Side-chain changes in a minibinder for a Brevibacterium PqqD family protein

The starting design was a 94-residue minibinder that laid its first helix and first strand against the target, a PqqD family protein from an unclassified Brevibacterium. All structures and outcomes here were computed rather than measured, so every effect on binding is a prediction.

Target sequence: MPRKKDSSPKVHVVDTEYGQVLLNEADGAYLHLNATAALIKSRLDAGDDTDAIVRALVDEYDVDADTARRDVEAFCRALDEKGLR

Starting design: MSEAIKRRINLVIRIIKTIQEIEEELGGYGPVNGAEIIIEEREDGSWGIRYKYLGPMPEELEEAAEEIVEEFEEDEEFQEEASEAYEEYRRENQ

Backbone model:
Amino acid sequence: MPRKKDSSPKVHVVDTEYGQVLLNEADGAYLHLNATAALIKSRLDAGDDTDAIVRALVDEYDVDADTARRDVEAFCRALDEKGLR
Amino acid sequence: MSEAIKRRINLVIRIIKTIQEIEEELGGYGPVNGAEIIIEEREDGSWGIRYKYLGPMPEELEEAAEEIVEEFEEDEEFQEEASEAYEEYRRENQ
């Protein structure tokens, strides 16, 4: 299972001008998400599926859908590796 | 959020802000990415920074981030702030 149950120490999330900073108290490492990554994370947390997120990126940035989808999928894999989703 | 955690996050935000100013030169849709940041005490007592992008980034950006990290590591103000923030954290978590 790639996802852990939510019984761990708190993760602190701070919004910044350039994205987000997260601190997981358990491992002491900080995670920075740039602005587009933070948008994707916010939409995932709200329950949006990948198709909805891709459409949002296309609309916000006028990027082609194939590029946006590739980037969303890669970022989701990175989040899975960190236990953040 | 405790004061020790706020201090640690503020240190990291300063580093990120400097690096992100270079990333903004990419314009509209740039790489969807993030970085793992670790601030750690070296054997000689100084504080080091590891800034690792989660995914691939242009080589020029990685080199610029590395230079910025080195500048922070050489800054005596940063060294003092890191020492104080992490000593406070240790006290709260022992």

The binder's first helix crossed target His12, Val14, Tyr18, Leu23, Tyr30 and His32. Its first strand paired with the target backbone through Asn33, Ala35 and Ile37, and its Glu36 formed a salt bridge with target Lys82. In the preceding loop, binder Val32 rested against the target's helices.

Variant 1. With p.Asn33Ser/p.Gly34Leu, the design ranked far higher than the start. Binder Ser33 kept the backbone hydrogen bonds to target Asn34 and also packed against it. Binder Gly34 had hardly reached the target, whereas leucine met target Leu31, Leu33, Phe75 and Ala78. Covering this hydrophobic patch probably helped, although the two changes were not separated. Both were carried forward.

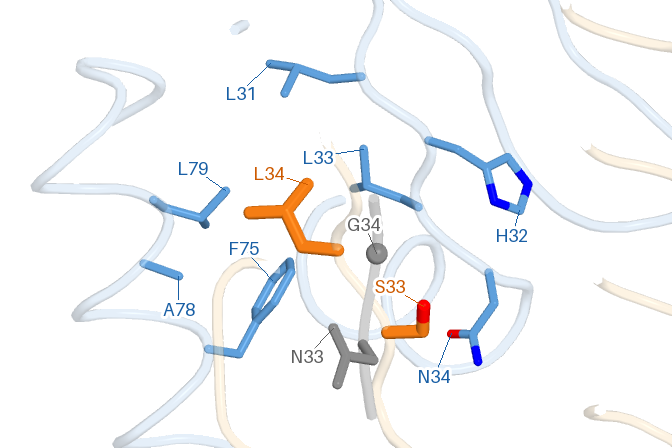
Binder p.Asn33Ser/p.Gly34Leu near target Asn34, Phe75 and Ala78, with old side chains in gray, new ones in orange and target residues in blue. The close-ups each come from a single predicted structure, whose polar contacts are dashed; the discussion ignores those that don't recur across predictions.

Variant 2. The modelled interface improved with p.Pro31Leu/p.Ala82Val. In the binder loop, Leu31 retained proline's backbone hydrogen bond to target Asn34 and added one to target Thr36, perhaps because the backbone was freed from the proline ring. Binder position 82, in the third helix, made no lasting contact before or after. The pair joined the best design so far.

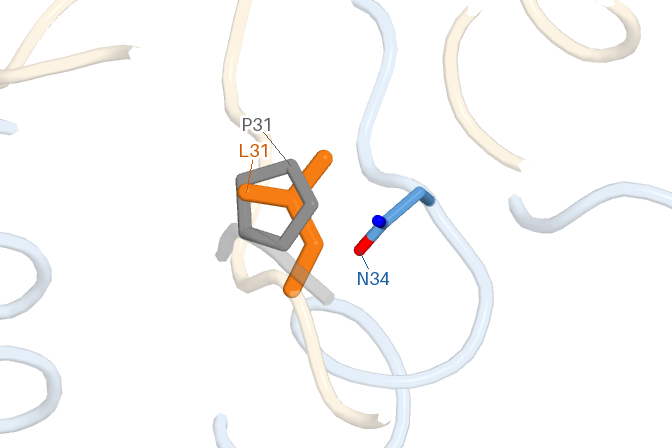
Binder p.Pro31Leu beside target Asn34.

Variant 3. p.Leu31Ile/p.Glu36Asp ranked about level with the best design so far and was not kept. Binder Ile31 preserved the loop's backbone hydrogen bonds. On the strand, the shorter Asp36 still formed the salt bridge to target Lys82 but no longer packed against target Ala29 and Leu31, suggesting that this packing was dispensable.

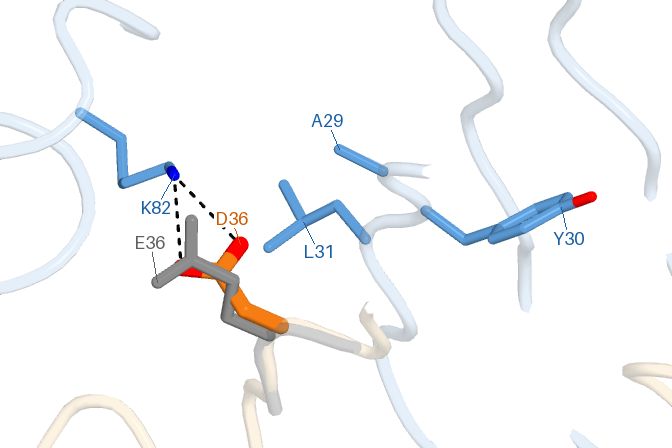
Binder p.Glu36Asp with target Ala29, Leu31 and Lys82.

Variant 4. p.Val12Ile/p.Ile37Leu ranked lower and was dropped. In the first helix, binder Ile12 touched target Tyr30 as valine had. Binder Leu37 kept its pairing and packing with that tyrosine but lost target Leu31. Isoleucine's beta branch, which favors strands, may have suited this position better.

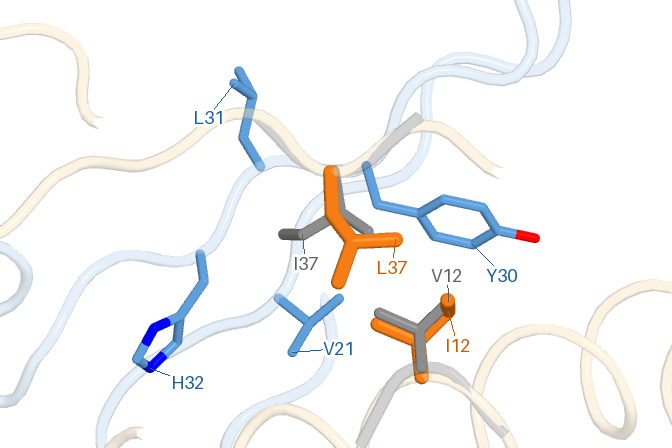
Binder p.Val12Ile/p.Ile37Leu around target Tyr30 and Leu31.

Variant 5. The modelled interface deteriorated under p.Ala35Leu/p.Ile37Phe. Binder Leu35 offered only the backbone pairing with target His32 that alanine already had, and Phe37 lost contact with target Leu31. Binder Val32 also left target Thr36, and binder Leu34 left target Ala78. The extra bulk may have shifted the strand, and the pair was discarded.

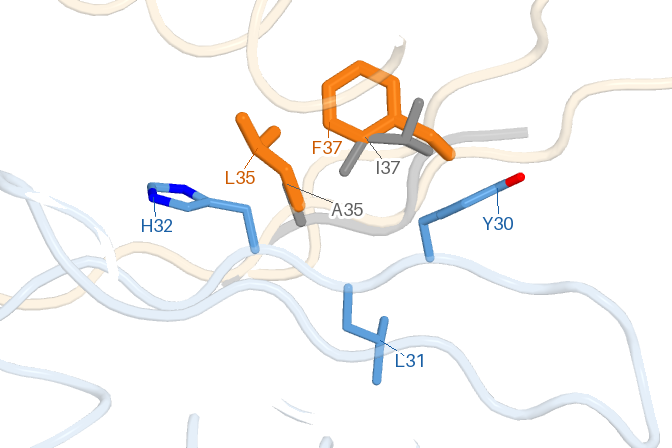
Binder p.Ala35Leu/p.Ile37Phe along target Tyr30, Leu31 and His32.

Variant 6. p.Glu23Asp/p.Ala35Ile ranked far lower and was set aside. Shortening binder Glu23 in the first helix removed its faint contact with target Asn34. Binder Ile35 still paired with target His32 but gained no packing, while binder Ile16, Leu34 and Ile37 lost their packing on target Val21, Ala78 and Tyr30, respectively. Position 35 again appeared short of room.

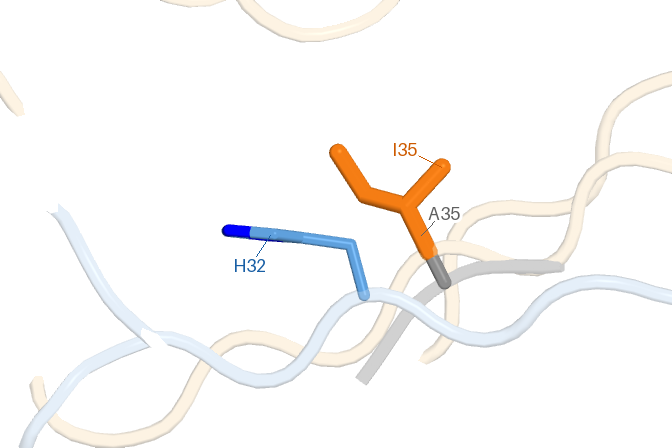
Binder p.Ala35Ile opposite target His32.

Variant 7. Introducing p.Glu24Leu/p.Ser33Pro made the modelled interface deteriorate sharply, and neither change was kept. Binder Leu24 packed against target Tyr18, which glutamate had only grazed. However, binder Pro33 lost the hydrogen bonds to target Asn34, and binder Leu31 lost its own to target Asn34 and Thr36. Proline has no backbone NH to donate, so it probably broke the strand pairing.

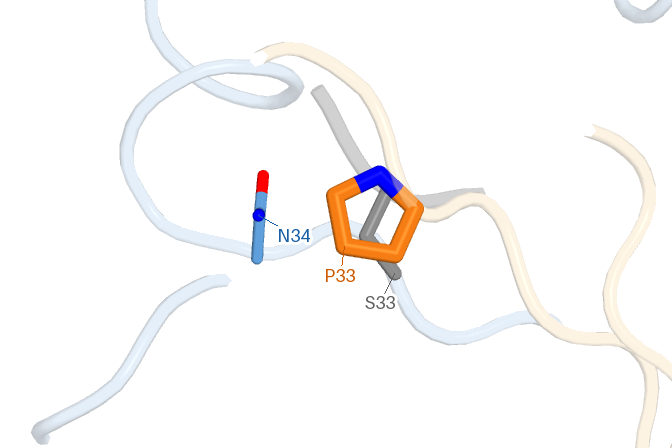
Binder p.Ser33Pro next to target Asn34.

Variant 8. p.Leu31Tyr/p.Leu34Val ranked below the best design so far, which stayed in place. Binder Tyr31 kept the backbone hydrogen bond to target Asn34 but not that to Thr36. Binder Val34 reached only target Phe75, giving up target Leu31, Leu33 and Ala78. Valine seemed too short for this hydrophobic patch, though the loop change may also have cost something.

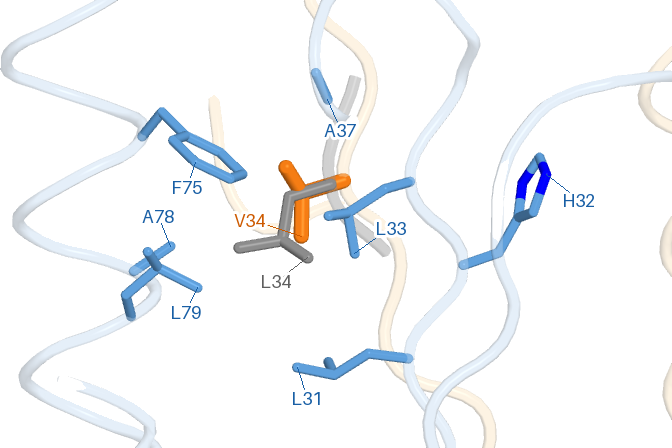
Binder p.Leu34Val facing target Leu31, Leu33, Phe75 and Ala78.

Variant 9. A large drop in rank followed p.Lys17Leu/p.Tyr51Ser, and the pair was rejected. Binder Leu17 packed on target Tyr18 just as lysine had, and binder Tyr51, on the second strand, had only brushed target His32 before serine replaced it. These local contacts hardly explained the drop. Removing the aromatic ring may have loosened the binder's fold, since binder Ile16, Val32 and Leu34 each lost packing.

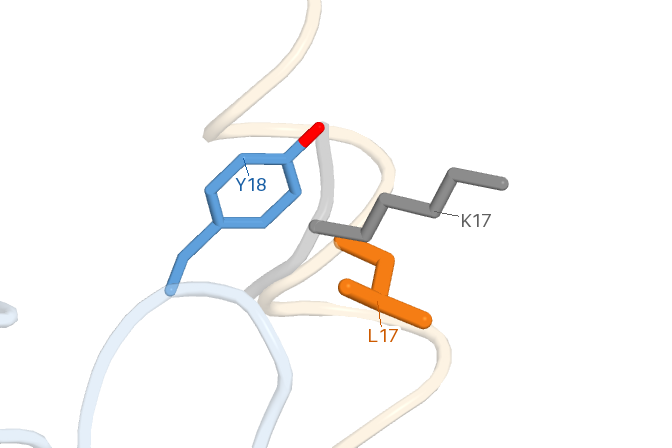
Binder p.Lys17Leu against target Tyr18.

Variant 10. p.Met1Phe/p.Tyr89Gln left the rank essentially unchanged and was not adopted. At the binder's N-terminus, phenylalanine kept contact with target His12 and added Val14. In the third helix, binder Gln89 lost tyrosine's marginal contact with target Glu25. Both sites seemed peripheral.

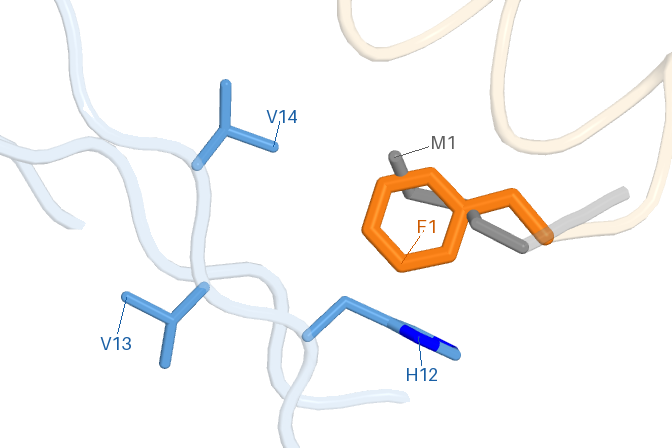
Binder p.Met1Phe near target His12 and Val14.

Variant 11. For p.Ile9Leu/p.Ser33Trp, the modelled interface deteriorated greatly, so the pair was dropped. In the first helix, binder Leu9 stayed on target Val14 but exchanged target Leu23 for Tyr30. Binder Trp33 kept the strand pairing with target Asn34 and reached His32, but lost serine's additional backbone hydrogen bond. The large indole may have crowded the junction, as binder Leu34 also slipped off target Ala78.

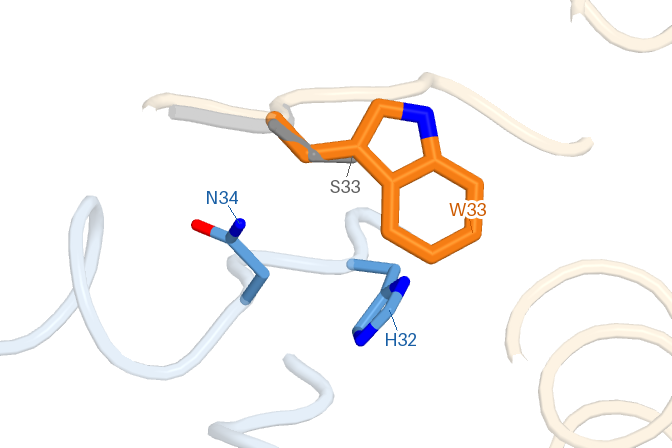
Binder p.Ser33Trp beside target His32 and Asn34.

Variant 12. p.Ile13Leu/p.Tyr51Met ranked lower and went no further. Binder Leu13 kept target Thr16 and gained Val21, but binder Ile16 lost that same valine. Binder Met51 made no stable target contact, and binder Val32 and Leu34 lost packing as in variant 9. This repetition suggested a supporting role for binder Tyr51.

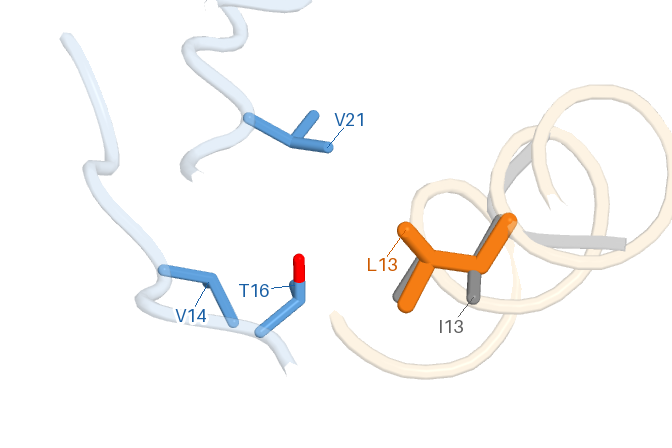
Binder p.Ile13Leu near target Thr16 and Val21.

Variant 13. p.Ile16His/p.Lys17Ile ranked far lower and was discarded. Binder Ile16 had packed on target Val21 and His32, and binder Lys17 on target Tyr18. The variant could not be placed reliably on the target, so its new contacts were unknown. A polar ring may have been a poor substitute for isoleucine, but that remained conjecture.

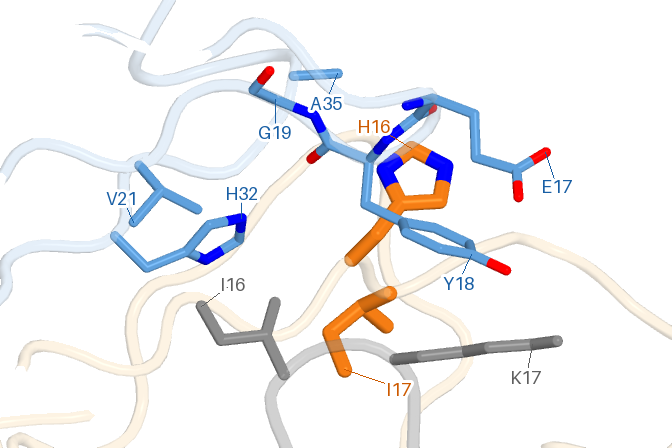
Binder p.Ile16His/p.Lys17Ile, laid onto the earlier design's pose, near target Tyr18, Val21 and His32.

Variant 14. The design carrying p.Arg8Leu/p.Ala35Leu ranked lower and was not retained. In the first helix, binder Leu8 replaced arginine's hydrogen bond to target Tyr30 with packing. Binder Leu35 again made only its backbone pairing with target His32, and binder Leu34 again lost target Ala78. Either the missing hydrogen bond or crowding at position 35 could have been responsible.

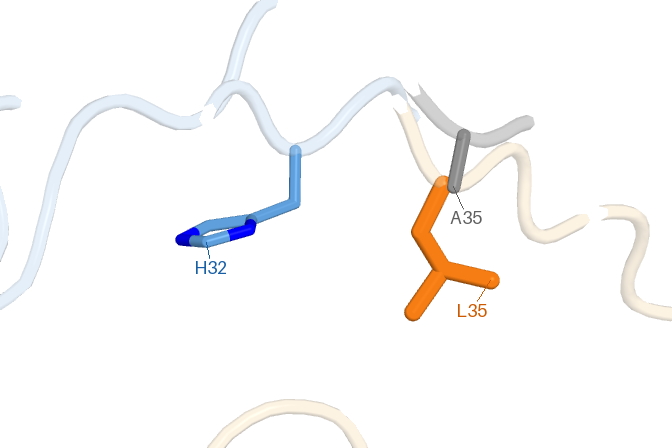
Binder p.Ala35Leu across from target His32.

Variant 15. With p.Gln20Asn/p.Leu34Ala, the modelled interface deteriorated, and the best design so far stood. Binder Asn20 still touched target Tyr18 but fell short of His32. Binder Ala34, like valine before it, retained only target Phe75. Both shorter side chains covered less of the target, which probably explained the decline.

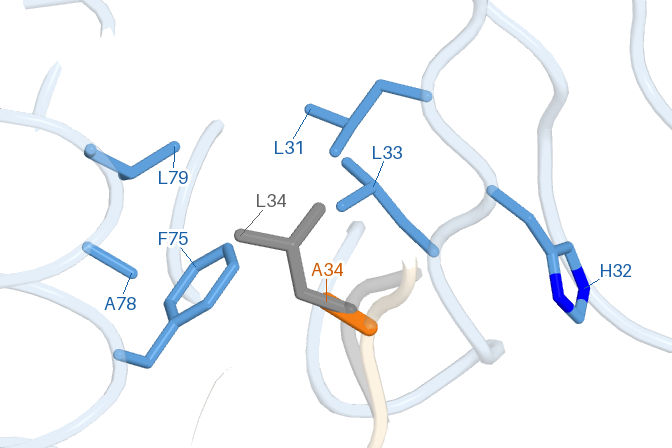
Binder p.Leu34Ala facing target Leu31, Leu33, Phe75 and Ala78.

Variant 16. p.Ile16His/p.Glu36Phe ranked much lower and was abandoned. Binder His16 hydrogen-bonded to target His32 and packed on Tyr30, but left Val21. Binder Phe36 traded the salt bridge for packing on target Lys82 and Ala78, while binder Leu34 lost target Leu33 and Ala78, and binder Val32 lost target Phe75. The new contacts apparently could not compensate for the disturbed hydrophobic packing.

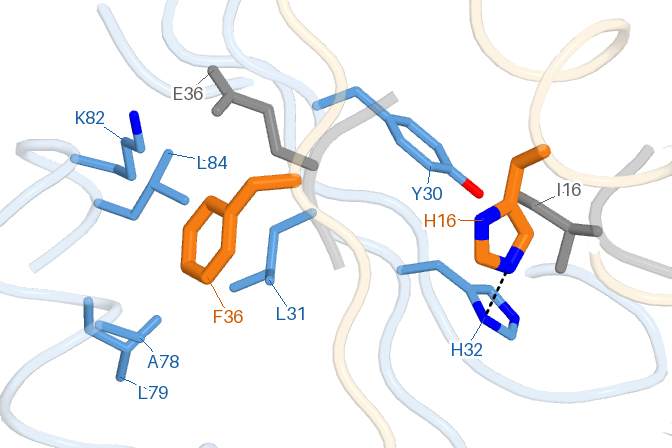
Binder p.Ile16His/p.Glu36Phe with target Tyr30, His32, Ala78 and Lys82.

Variant 17. The rank held roughly steady with p.Glu36Gln/p.Tyr89Trp, which was not carried forward. Binder Gln36 kept target Leu31, lost Ala29 and replaced the salt bridge to Lys82 with a hydrogen bond. Binder Trp89 made no lasting contact. A neutral polar partner for the lysine therefore seemed sufficient.

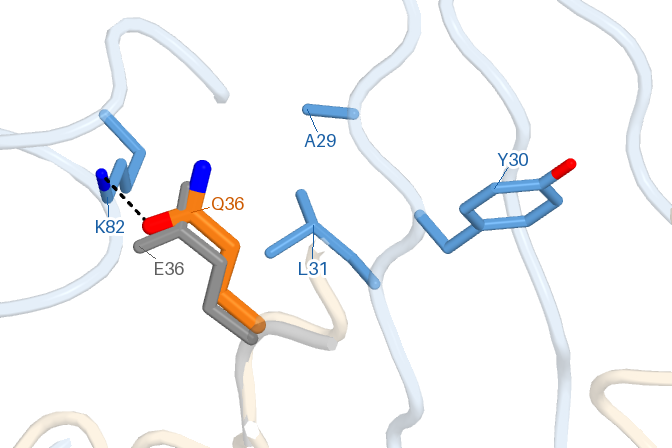
Binder p.Glu36Gln with target Ala29, Leu31 and Lys82.

Variant 18. p.Lys6Arg/p.Gly55Met ranked higher and became the best design so far. Binder position 6, in the first helix, had no stable target contact with either residue. In the loop after the second strand, binder Met55 reached target Asp71, Ala74 and Phe75, where glycine had made no steady contact. The flexible, nonpolar side chain probably helped by covering more of the target helix, even though binder Leu34 lost target Leu31.

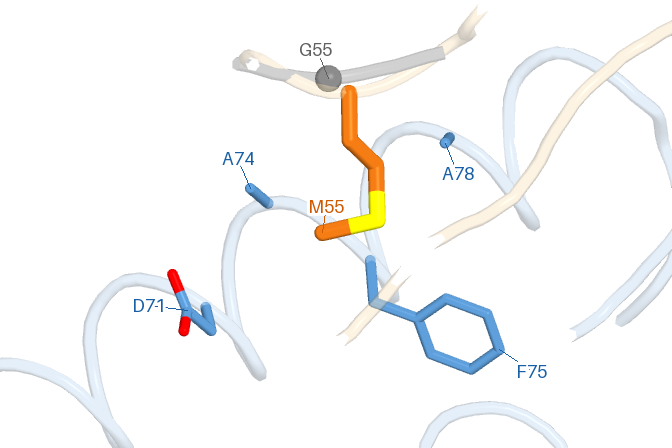
Binder p.Gly55Met against target Asp71, Ala74 and Phe75.

Variant 19. p.Ile22Glu/p.Gly30Pro ranked about the same as the best design so far and was not kept. Binder position 22, in the first helix, stayed clear of the target. Binder Pro30 packed on target Tyr61 and Val63, where the loop glycine had barely made contact, and binder Glu23 gained a hydrogen bond to target Asn34. These additions did not explain why the rank stayed flat.

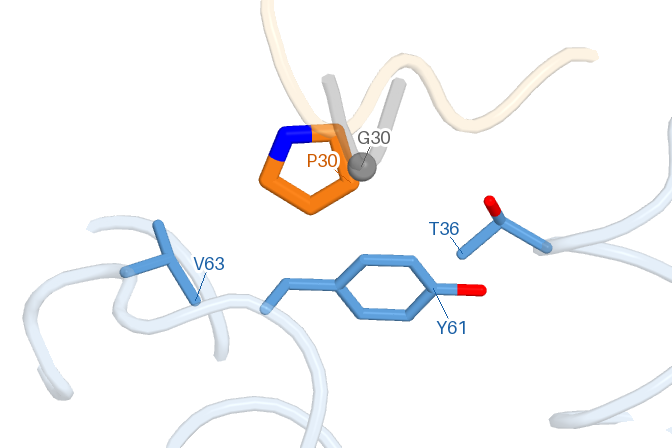
Binder p.Gly30Pro near target Tyr61 and Val63.

The best design overall was variant 18, carrying p.Lys6Arg/p.Pro31Leu/p.Asn33Ser/p.Gly34Leu/p.Gly55Met/p.Ala82Val. It ranked far higher than the start, and its interface was predicted with confidence.

Final design: MSEAIRRRINLVIRIIKTIQEIEEELGGYGLVSLAEIIIEEREDGSWGIRYKYLMPMPEELEEAAEEIVEEFEEDEEFQEEVSEAYEEYRRENQ

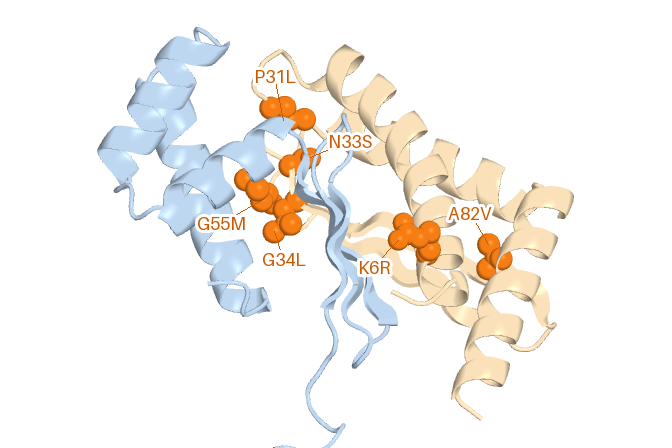
The whole final complex, with the target in pale blue, the binder in pale orange and side chains that differ from the start as orange spheres.

For this target, the predictions favored a binder strand paired with target Tyr30, His32 and Asn34, together with nonpolar cover around target Phe75. Binder Val32, Leu34 and Met55 supplied that cover. The strand fared best with a small serine at 33, leucine at 34, alanine at 35, isoleucine at 37, and an acidic or amide side chain at 36 facing target Lys82. Leucine or isoleucine at binder position 31 kept the loop's backbone hydrogen bonds. In the first helix, the favored designs held binder Ile16 against target Val21 and His32, with Arg8 bonded to target Tyr30 and Lys17 and Gln20 on target Tyr18.

Because changes came in pairs, individual effects remained inferences. With that caution, the predictions argued against proline or tryptophan at binder position 33, shorter side chains at 34, bulk at 35, leucine or phenylalanine at 37, phenylalanine at 36, histidine at 16, and replacing binder Tyr51 with serine or methionine.